# An antibody Fv against a Streptomyces DUF1918 protein

## The starting design and how it sits

The starting design is an antibody Fv that sits across the loops and neighbouring strands of its target, a DUF1918 domain-containing protein from Streptomyces. All structures and binding effects described here come from computation, not from measurement.

Target sequence: MGQLIAVDRGDGTGCYYAVDTTTRQAVGEVIPSDVHRGHYRAGVYHPSRGVMFVKVSGSSESLVDLTQAGTENFTTVQEALAAISRNRPR

Starting design: VH: QVQLVQSGAEVKKPGASVKVSCKASGYKFLGSSMHWVRQAPGQGLEWMGRIIINSGETKYAPRLQDRVTMTRDTSTSTVYMELSSLRSEDTAVYYCARAFRRGSEVEYVWGQGTTVTVSS VL: DVVMTQSPLSLPVTLGQPASISCKSSQSLLNILDINLLNWFQQRPGQSPRRLIYKASNRFSGVPDRFSGSGSGTDFTLKISRVEAEDVGVYYCMQTLQTPYTFGQGTRLEIK

Predicted structure:
């Protein structure tokens, strides 16, 4: 697994692809919250579950569907990107 | 169902400032930003910049970055574009456009336009 | 800045005939994922612009299938297979690879 970089989706939404520089594949997305000022979701592409979001509970992280609370925890694109990197499926 | 309503036409003298508002209504979606695009009479489109609704982060066209400020008021669902030190070449129709995600696709909604006339 | 150059700037067309508009960029519009970040917009007289095509060749929802986009890298084309009266207006390409986002000069489509 290579280092991740954020690549603007180019659609004007302020969303980014999380791109593995070694494989040149998008492995997730960084998505700004519409309502939670200054926060982002970290979306991870899961092979069988589609886009899953990093939920932070105390010191732990888990992948959940968007319907669950606790996925708007990151205050910078780089924090969200790091969360995607930590939670990539193997 | 997303609608953008802009403030009314403005007539300004050179050196003044103008602040155009753009009020949004409708359901919110993932990944939302507001862009500003202007069009001088008989001319093409010029992208001025954009503001990310959630964070307030902005990017401006370099030719305008010293004179343009974009802000938002999330409590009223309103975005503002202020252009200072107005010149006659700033005479244009100013459009707001909201980009938002709808699943994997993006939708764009445009405001009706605000005419700003700069004349001495 | 990425310079977008459209041709022709004026395009008179007979109803029912095809139309073709060229857009060239000063640098490749392919991102690291090999996606062309090129859009086509239509502006009818007196109206706000609307999106027709995204990612060079994908029609936006609700756009008639007589509109098609093609091309890659630096050379792009919008085609209308059979021009209708409602197609009168100005067409713009726009790149979103990098800020500032930039438009072509516009192509005015008119019925002869």
């Amino acid at each position: 697994m290579g280092q991740l970089i954020a690549v603007d989706r180019g659609d004007g939404t302020g969303c980014y692809y999380a791109v593995d520089t070694t494989t040149r594949q998008a492995v997730g997305e960084v998505i700004p919250s519409d309502v939670h000022r200054g926060h982002y979701r970290a979306g991870v592409y899961h092979p069988s579950r589609g886009v899953m979001f990093v939920k932070v509970s105390g010191s732990s992280e888990s992948l959940v569907d968007l319907t669950q609370a606790g996925t708007e925890n990151f205050t910078t694109v780089q924090e969200a990107l790091a969360a995607i990197s930590r939670n990539r499926p193997r | 169902q997303v609608q953008l309503v802009q403030s009314g036409a403005e007539v300004k003298k050179p050196g003044a400032s103008v602040k155009v508002s753009c009020k949004a209504s409708g359901y919110k979606f993932l990944g939302s930003s507001m862009h500003w695009v202007r069009q001088a009479p008989g001319q093409g489109l010029e992208w001025m910049g954009r503001i990310i609704i959630n964070s307030g982060e902005t990017k401006y066209a370099p030719r305008l970055q010293d004179r343009v400020t974009m802000t938002r008021d999330t409590s009223t669902s309103t975005v503002y574009m202020e252009l200072s030190s107005l010149r006659s070449e700033d005479t244009a129709v100013y459009y707001c456009a909201r980009a938002f995600r709808r699943g994997s696709e993006v939708e764009y909604v445009w405001g009706q336009g605000t005419t700003v006339t700069v004349s001495s | 800045d990425v310079v977008m150059t459209q041709s022709p700037l004026s395009l008179p067309v007979t109803l029912g005939q095809p139309a073709s508009i060229s857009c060239k960029s000063s640098q490749s519009l392919l991102n690291i994922l090999d996606i062309n970040l090129l859009n086509w917009f239509q502006q009818r007289p007196g109206q706000s612009p609307r999106r027709l095509i995204y990612k060079a060749s994908n029609r936006f929802s609700g756009v008639p299938d007589r509109f098609s986009g093609s091309g890659s890298g630096t050379d792009f084309t919008l085609k209308i297979s059979r021009v209708e009266a409602e197609d009168v207006g100005v067409y713009y390409c726009m790149q979103t690879l990098q800020t500032p986002y930039t438009f072509g000069q516009g192509t005015r489509l008119e019925i002869k």

Binder residues carry the label VH or VL, and all other residues belong to the target. Numbering runs sequentially along each chain and does not follow an antibody scheme.

The target loop from Gly10 to Thr13 lies between the two chains, where VH Ser33, VH His35 and VL Thr96 hydrogen-bond to its backbone. On one side, CDR-H2 meets the target stretch from Pro32 to His39. On the other, CDR-L1 lays aliphatic side chains against the strand residues Val7, Tyr17 and Val19, and VL Asp34 forms a salt bridge with Arg24.

## CDR-H3 and the flanking loops H2 and L1

Trial 1, VH R101L, leaves computed binding about where it was. In CDR-H3, VH Arg101 rests against Thr13 and forms a salt bridge with Glu29, but it also lies near the positive charge of Arg9. Leucine gives up both the attraction and the repulsion and contacts Thr13 and Cys15, so the effects may roughly cancel. The edit is not kept.

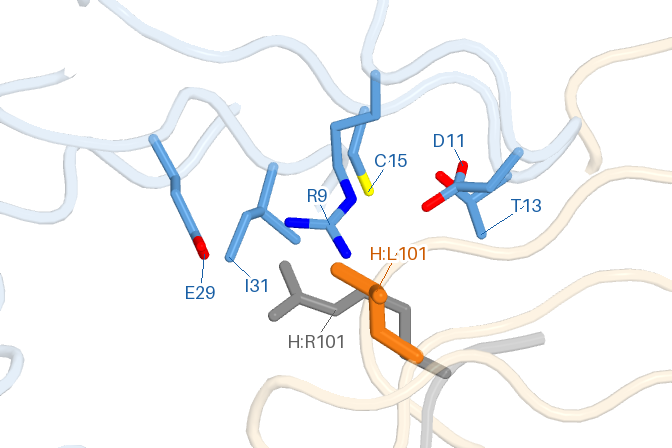
VH R101L, with the old side chain in gray, the new one in orange and target residues, including Arg9, Thr13, Cys15 and Glu29, in blue. Here and below, any dashes link polar atoms that lie close in one sampled model; the discussion ignores those that don't recur across predictions.

Trial 2, VH N54Y + VL K55V, gives a large predicted loss. VH Asn54 in CDR-H2 fits against Pro32 and Ser33 and hydrogen-bonds to the backbone of Ser33 and His39, while VL Lys55 in CDR-L2 only grazes Tyr17. The variant cannot be placed reliably on the target, so its contacts are unknown. A tyrosine ring may be too bulky for the asparagine's site, but the VL edit could also be responsible. Both are dropped.

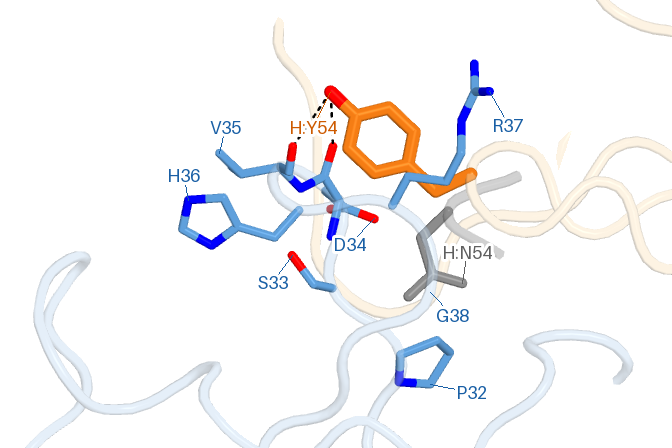
VH N54Y beside the target loop from Pro32 to Gly38.

Trial 3, VH F29W + VL L33Y + VL K55S, is predicted to impair binding severely. Before the edits, VH Phe29 in CDR-H1 bonds to Asp34 through its backbone, and VL Leu33 in CDR-L1 lies against Tyr17, Val19, Gln25 and Ala26. Again no dependable bound structure emerges. The larger aromatic side chains may crowd the interface, although this trial and the previous one also share the removal of VL Lys55. The starting design remains the best design so far.

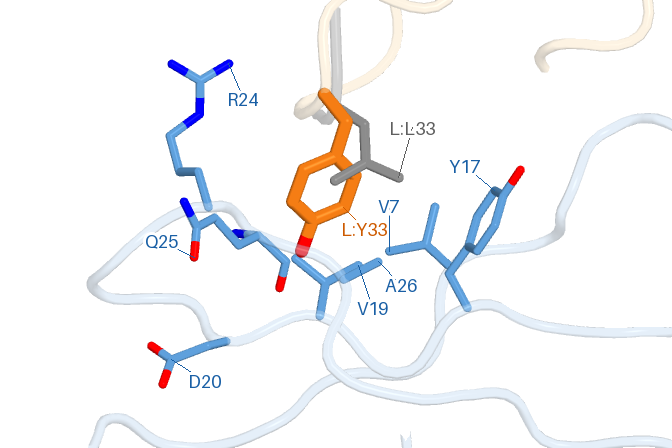
VL L33Y laid onto the earlier design's pose, near target Tyr17, Val19, Gln25 and Ala26.

Trial 4, VH N54L, makes little predicted difference and is set aside. Leucine loses the hydrogen bonds to Ser33 and His39, keeps the main-chain bond with Gly38, and leans against Asp34 and Arg37. The amide therefore seems replaceable by a nonpolar group of similar size. This suggests that trial 2 suffers from the tyrosine or from the VL edit, more than from the absence of asparagine.

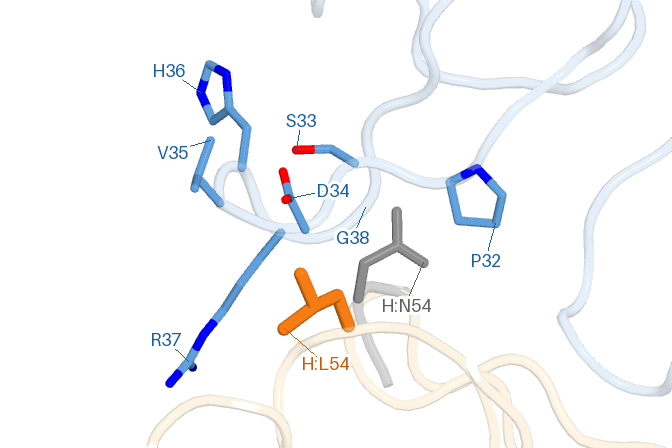
VH N54L with target residues including Ser33, Asp34, Arg37 and Gly38.

With VL L33V in trial 5, computed binding goes down. Valine still meets Tyr17 and Val19 but no longer reaches Gln25 or Ala26. Elsewhere, VL Ile32 loses contact with Val19, and VH Arg101 with Thr13. The shorter, beta-branched side chain probably covers this strand surface less well, and leucine stays.

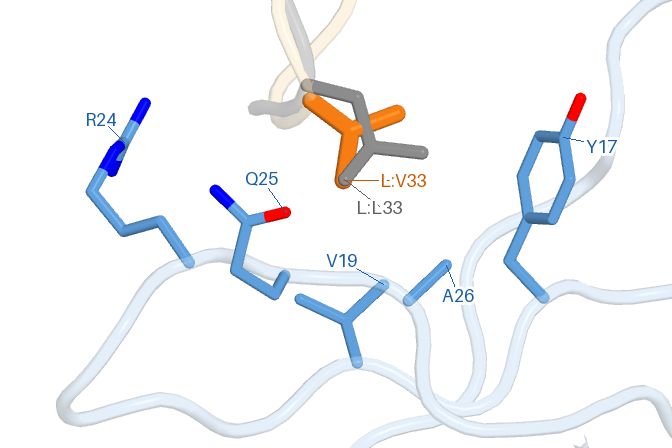
VL L33V against target Tyr17, Val19, Arg24, Gln25 and Ala26.

## CDR-H2 and the cleft around target Gly12

Trial 6, VH S55Q + VL I35E + VL Y101R, brings a predicted gain. Where VH Ser55 only skims Gly38 and Tyr40, the longer glutamine settles against both and hydrogen-bonds to the backbone of His39. VL Glu35 gives up most of the isoleucine's contact with Tyr17, which now hydrogen-bonds to VL Lys55. In CDR-L3, VL Arg101 is only loosely associated with the Gly12 loop, as the tyrosine was.

Nearby, VH Asn54 exchanges its packing against Pro32 and Ser33 for a bond to the Asp34 backbone, and VH His35 sits less closely on Gly12. The glutamine is a plausible source of the gain, but it is not tested alone. All three edits enter the best design so far.

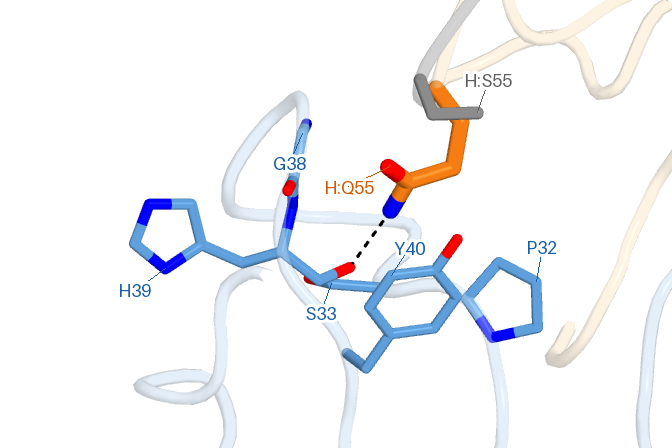
VH S55Q with target Pro32, Ser33, Gly38, His39 and Tyr40.

Trial 7 makes the edit VH Y108N, and the modelled interface deteriorates. Neither side chain at this CDR-H3 position holds a consistent contact with the target in this comparison. The hydrogen bond from framework residue VH Thr74 to Arg37 disappears, but the local contacts do not explain the result. Tyrosine is retained.

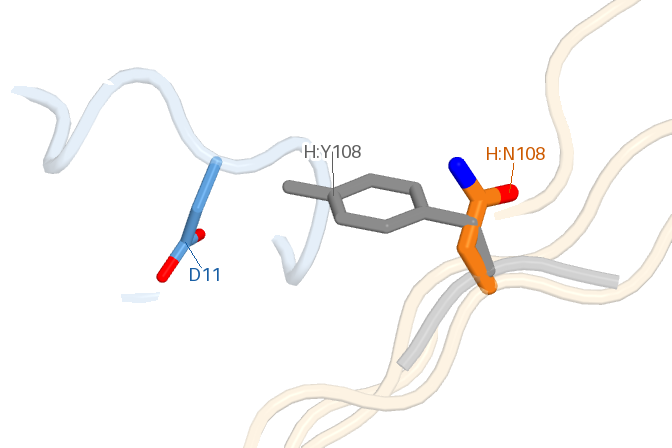
VH Y108N near target Asp11.

Computed binding goes up with VH S33A in trial 8. The CDR-H1 serine hydrogen-bonds to the Gly12 backbone, whereas alanine rests against Thr13. VH His35 regains its close fit to Gly12, and VL Arg101 gains a bond to the Gly10 backbone. Main-chain bonds from VH Ser32 to Thr13 and from VH Asn54 to Gly38 are lost. A small nonpolar side chain may let the target loop seat well enough to outweigh the missing hydrogen bonds. The edit is carried forward.

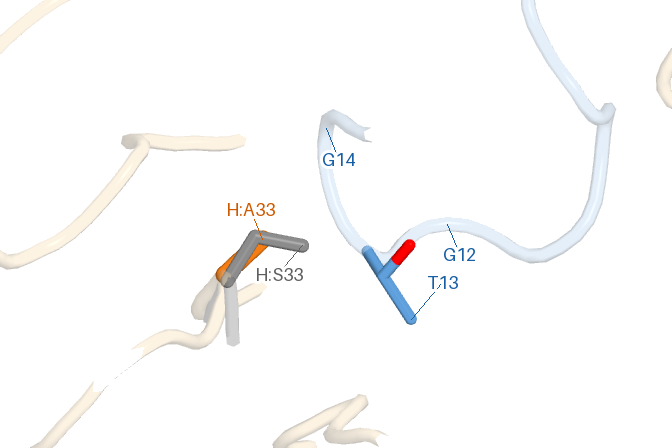
VH S33A beside target Gly12, Thr13 and Gly14.

In trial 9, VH S32L + VH Q55Y, the modelled interface deteriorates sharply. VH Ser32 lightly brushes Thr13, while its leucine replacement reaches Pro32. Tyrosine at VH 55 lies against Gly38 and Tyr40 but lacks the glutamine's current contact with Pro32 and its bond to His39. VH Ile52 also loses Pro32, and VH Tyr108 loses a contact it has by now formed with Asp11. The added bulk may displace neighbouring residues, though neither edit can be singled out. Neither is kept.

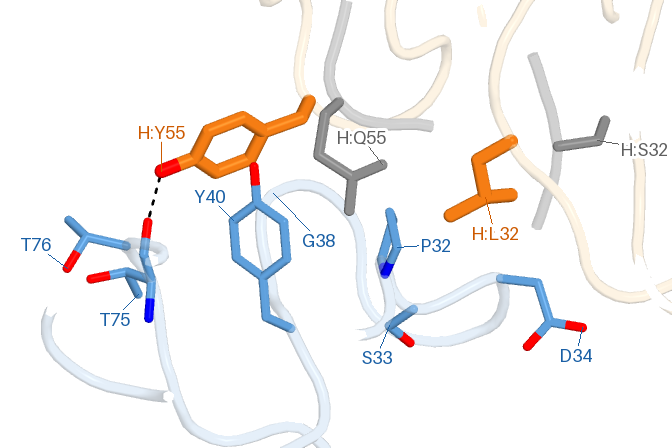
VH S32L + VH Q55Y with target residues including Pro32, Gly38 and Tyr40.

## The charged rim and the central loop

Trial 10, VH F100L + VH R101L + VL L30Q, results in a predicted loss. The faint contact between VH Phe100 and Thr13 vanishes, and leucine at VH 101 gives up the Glu29 salt bridge while hardly reaching Arg9 or Thr13. VL 30 makes no lasting target contact as either residue. Because VH R101L alone is neutral in the starting design, the other edits may be disturbing the support for their loops, or the combination may be at fault. The best design so far is unchanged.

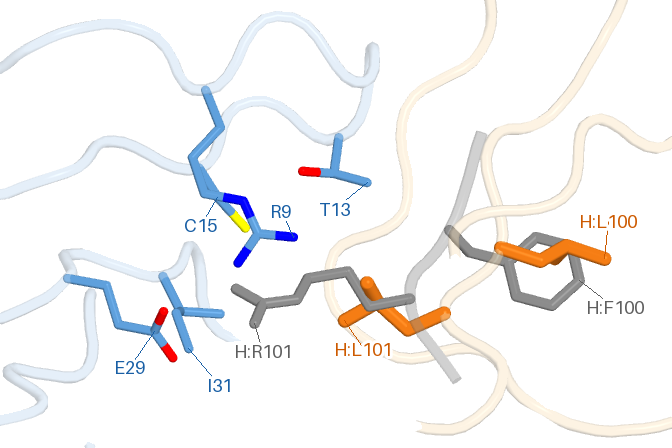
VH F100L + VH R101L near target Arg9, Thr13, Cys15, Glu29 and Ile31.

Trial 11, VH G31K + VH E57G, is predicted to improve binding. VH Gly31 in CDR-H1 has no stable partner, but lysine extends to Asp34 and forms a salt bridge. In CDR-H2, removing the glutamate costs a glancing contact with Tyr40, and nearby VH Lys59 gains a salt bridge with Asp8, perhaps because a competing negative charge is gone. VH Gln55 swaps its bond to His39 for a main-chain bond with Gly38, while VH Ala99 loses Thr13 and VL Lys55 loses its bond to Tyr17. Both edits make the binder more positive, which plausibly suits these target aspartates, and they go forward together.

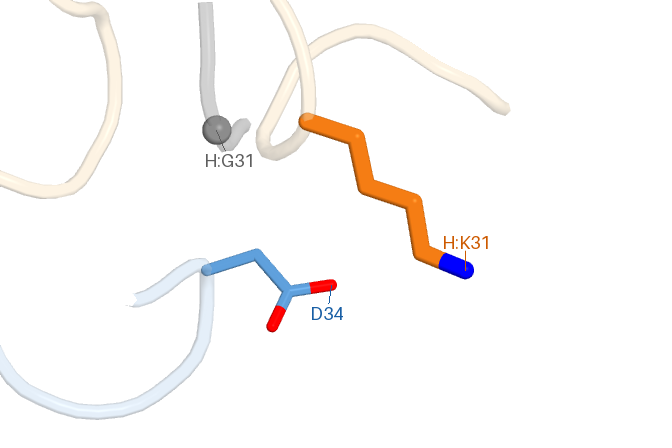
VH G31K next to target Asp34.

With VH H35S in trial 12, computed binding goes down steeply. The CDR-H1 histidine both lies against Gly12 and hydrogen-bonds to its backbone, and serine does neither. VL Arg101 also switches from the Gly10 backbone to a salt bridge with Asp8. Glycine leaves its main chain open to close approach, and the histidine ring appears to have the reach and polarity to use that opening. Histidine stays.

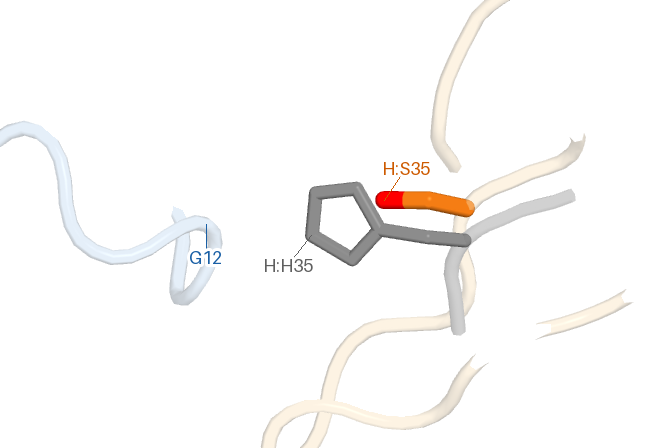
VH H35S next to target Gly12.

Trial 13, VH K31G + VH R101L, is predicted to impair binding and is not kept. The salt bridges to Asp34 and Glu29 both go, leaving the glycine with only marginal contacts and the leucine against Thr13. VH Leu30 picks up Asp34 and Leu66, but VH Gln55 loses its packing against Tyr40 and VH Thr74 its bond to Arg37. Given trial 1, the result points to a contribution from VH Lys31, although VH R101L may cost more in this background.

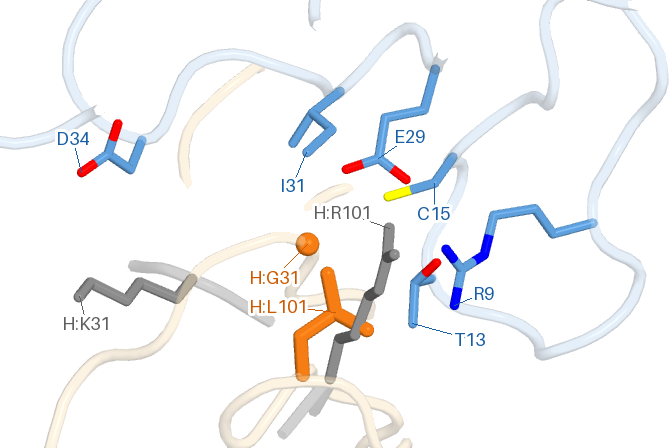
VH K31G + VH R101L with target residues including Thr13, Glu29 and Asp34.

Trial 14, VH K31R + VH A99V, yields no clear predicted gain or loss. Arginine trades the lysine's salt bridge for a bond from its own backbone to Asp34, and it comes near the like charge of Arg41. Valine in CDR-H3 touches Gly12 as alanine does. New contacts from VH Leu30 to Asp34 and from VH Gln55 to His39 may offset others lost at Ser33, Arg37 and Tyr40. The Asp34 salt bridge thus seems dispensable, at least in this pairing. The best design so far keeps lysine and alanine.

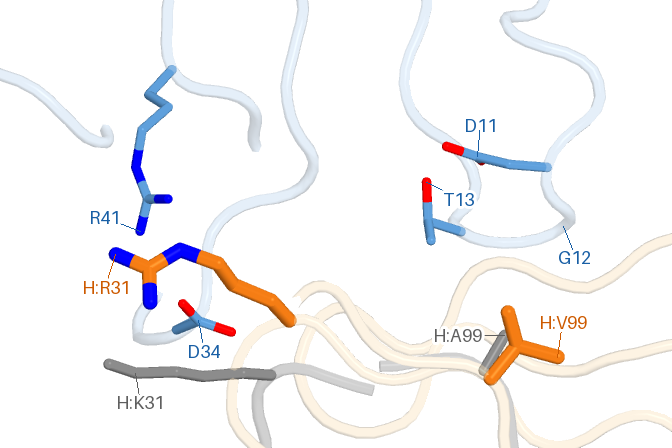
VH K31R + VH A99V with target Asp11, Gly12, Thr13, Asp34 and Arg41.

Computed binding holds roughly steady in trial 15, VL R101S. Serine loses the arginine's hydrogen bond to the Gly10 backbone and makes no persistent contact of its own. That bond apparently adds little, which also makes it less likely that arginine's own contacts explain the gain in trial 6. The edit is not adopted.

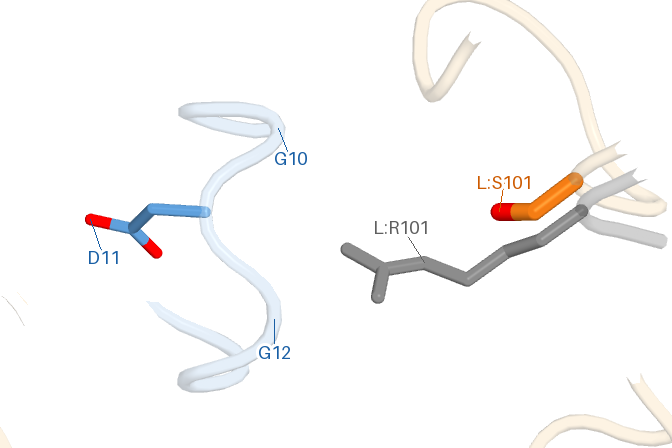
VL R101S beside target Gly10, Asp11 and Gly12.

## The whole interface

The best design overall is the one from trial 11, which carries VH G31K + S33A + S55Q + E57G and VL I35E + Y101R. It shows a large predicted gain over the start, and its interface is modelled with confidence.

Final design: VH: QVQLVQSGAEVKKPGASVKVSCKASGYKFLKSAMHWVRQAPGQGLEWMGRIIINQGGTKYAPRLQDRVTMTRDTSTSTVYMELSSLRSEDTAVYYCARAFRRGSEVEYVWGQGTTVTVSS VL: DVVMTQSPLSLPVTLGQPASISCKSSQSLLNILDENLLNWFQQRPGQSPRRLIYKASNRFSGVPDRFSGSGSGTDFTLKISRVEAEDVGVYYCMQTLQTPRTFGQGTRLEIK

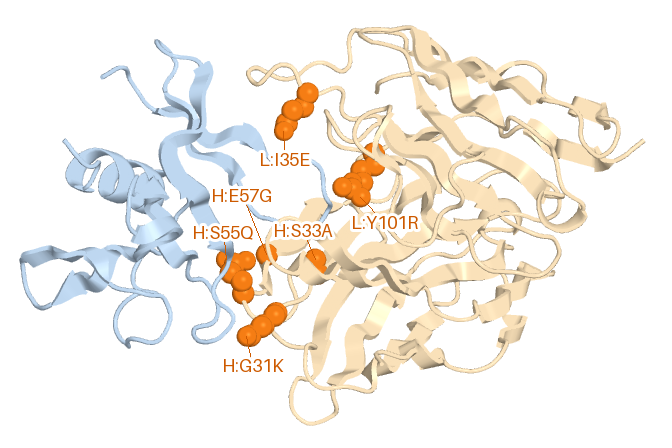
The whole final complex, with the target in pale blue, the binder in pale orange and the side chains that differ from the start as orange spheres.

The predictions favor a binder that closely fits the backbone of the target loop from Gly10 to Thr13. The clearest evidence is for histidine at VH 35 and alanine at VH 33, each preferred over serine. VL Thr96, VH Val106 and VH Tyr108 complete this site in the model. Over the strand surface at Tyr17 and Val19, the preference is for an aliphatic side chain with the reach of leucine at VL 33.

Along the target stretch from Pro32 to Tyr40, the predictions favor a medium-sized residue at VH 54, either asparagine or leucine, and a long polar one such as glutamine at VH 55. They also favor positive charge facing Asp34 and Asp8, supplied by VH Lys31 and VH Lys59, with glycine in place of the acid at VH 57. The preferences at VH 31, 55 and 57 rest on combined edits and are less certain, and VH 59 is itself untested. VH 101 and VL 101 each tolerate a single replacement of arginine.

The changes to avoid are shortening VH His35, VL Leu33 or VH Tyr108, and combinations that add bulk at VH 29, 32, 54 or 55 or at VL 33. Replacing VL Lys55, VH Phe100 or VL Leu30 also calls for caution, since each makes little direct contact yet is altered only in variants with a predicted loss.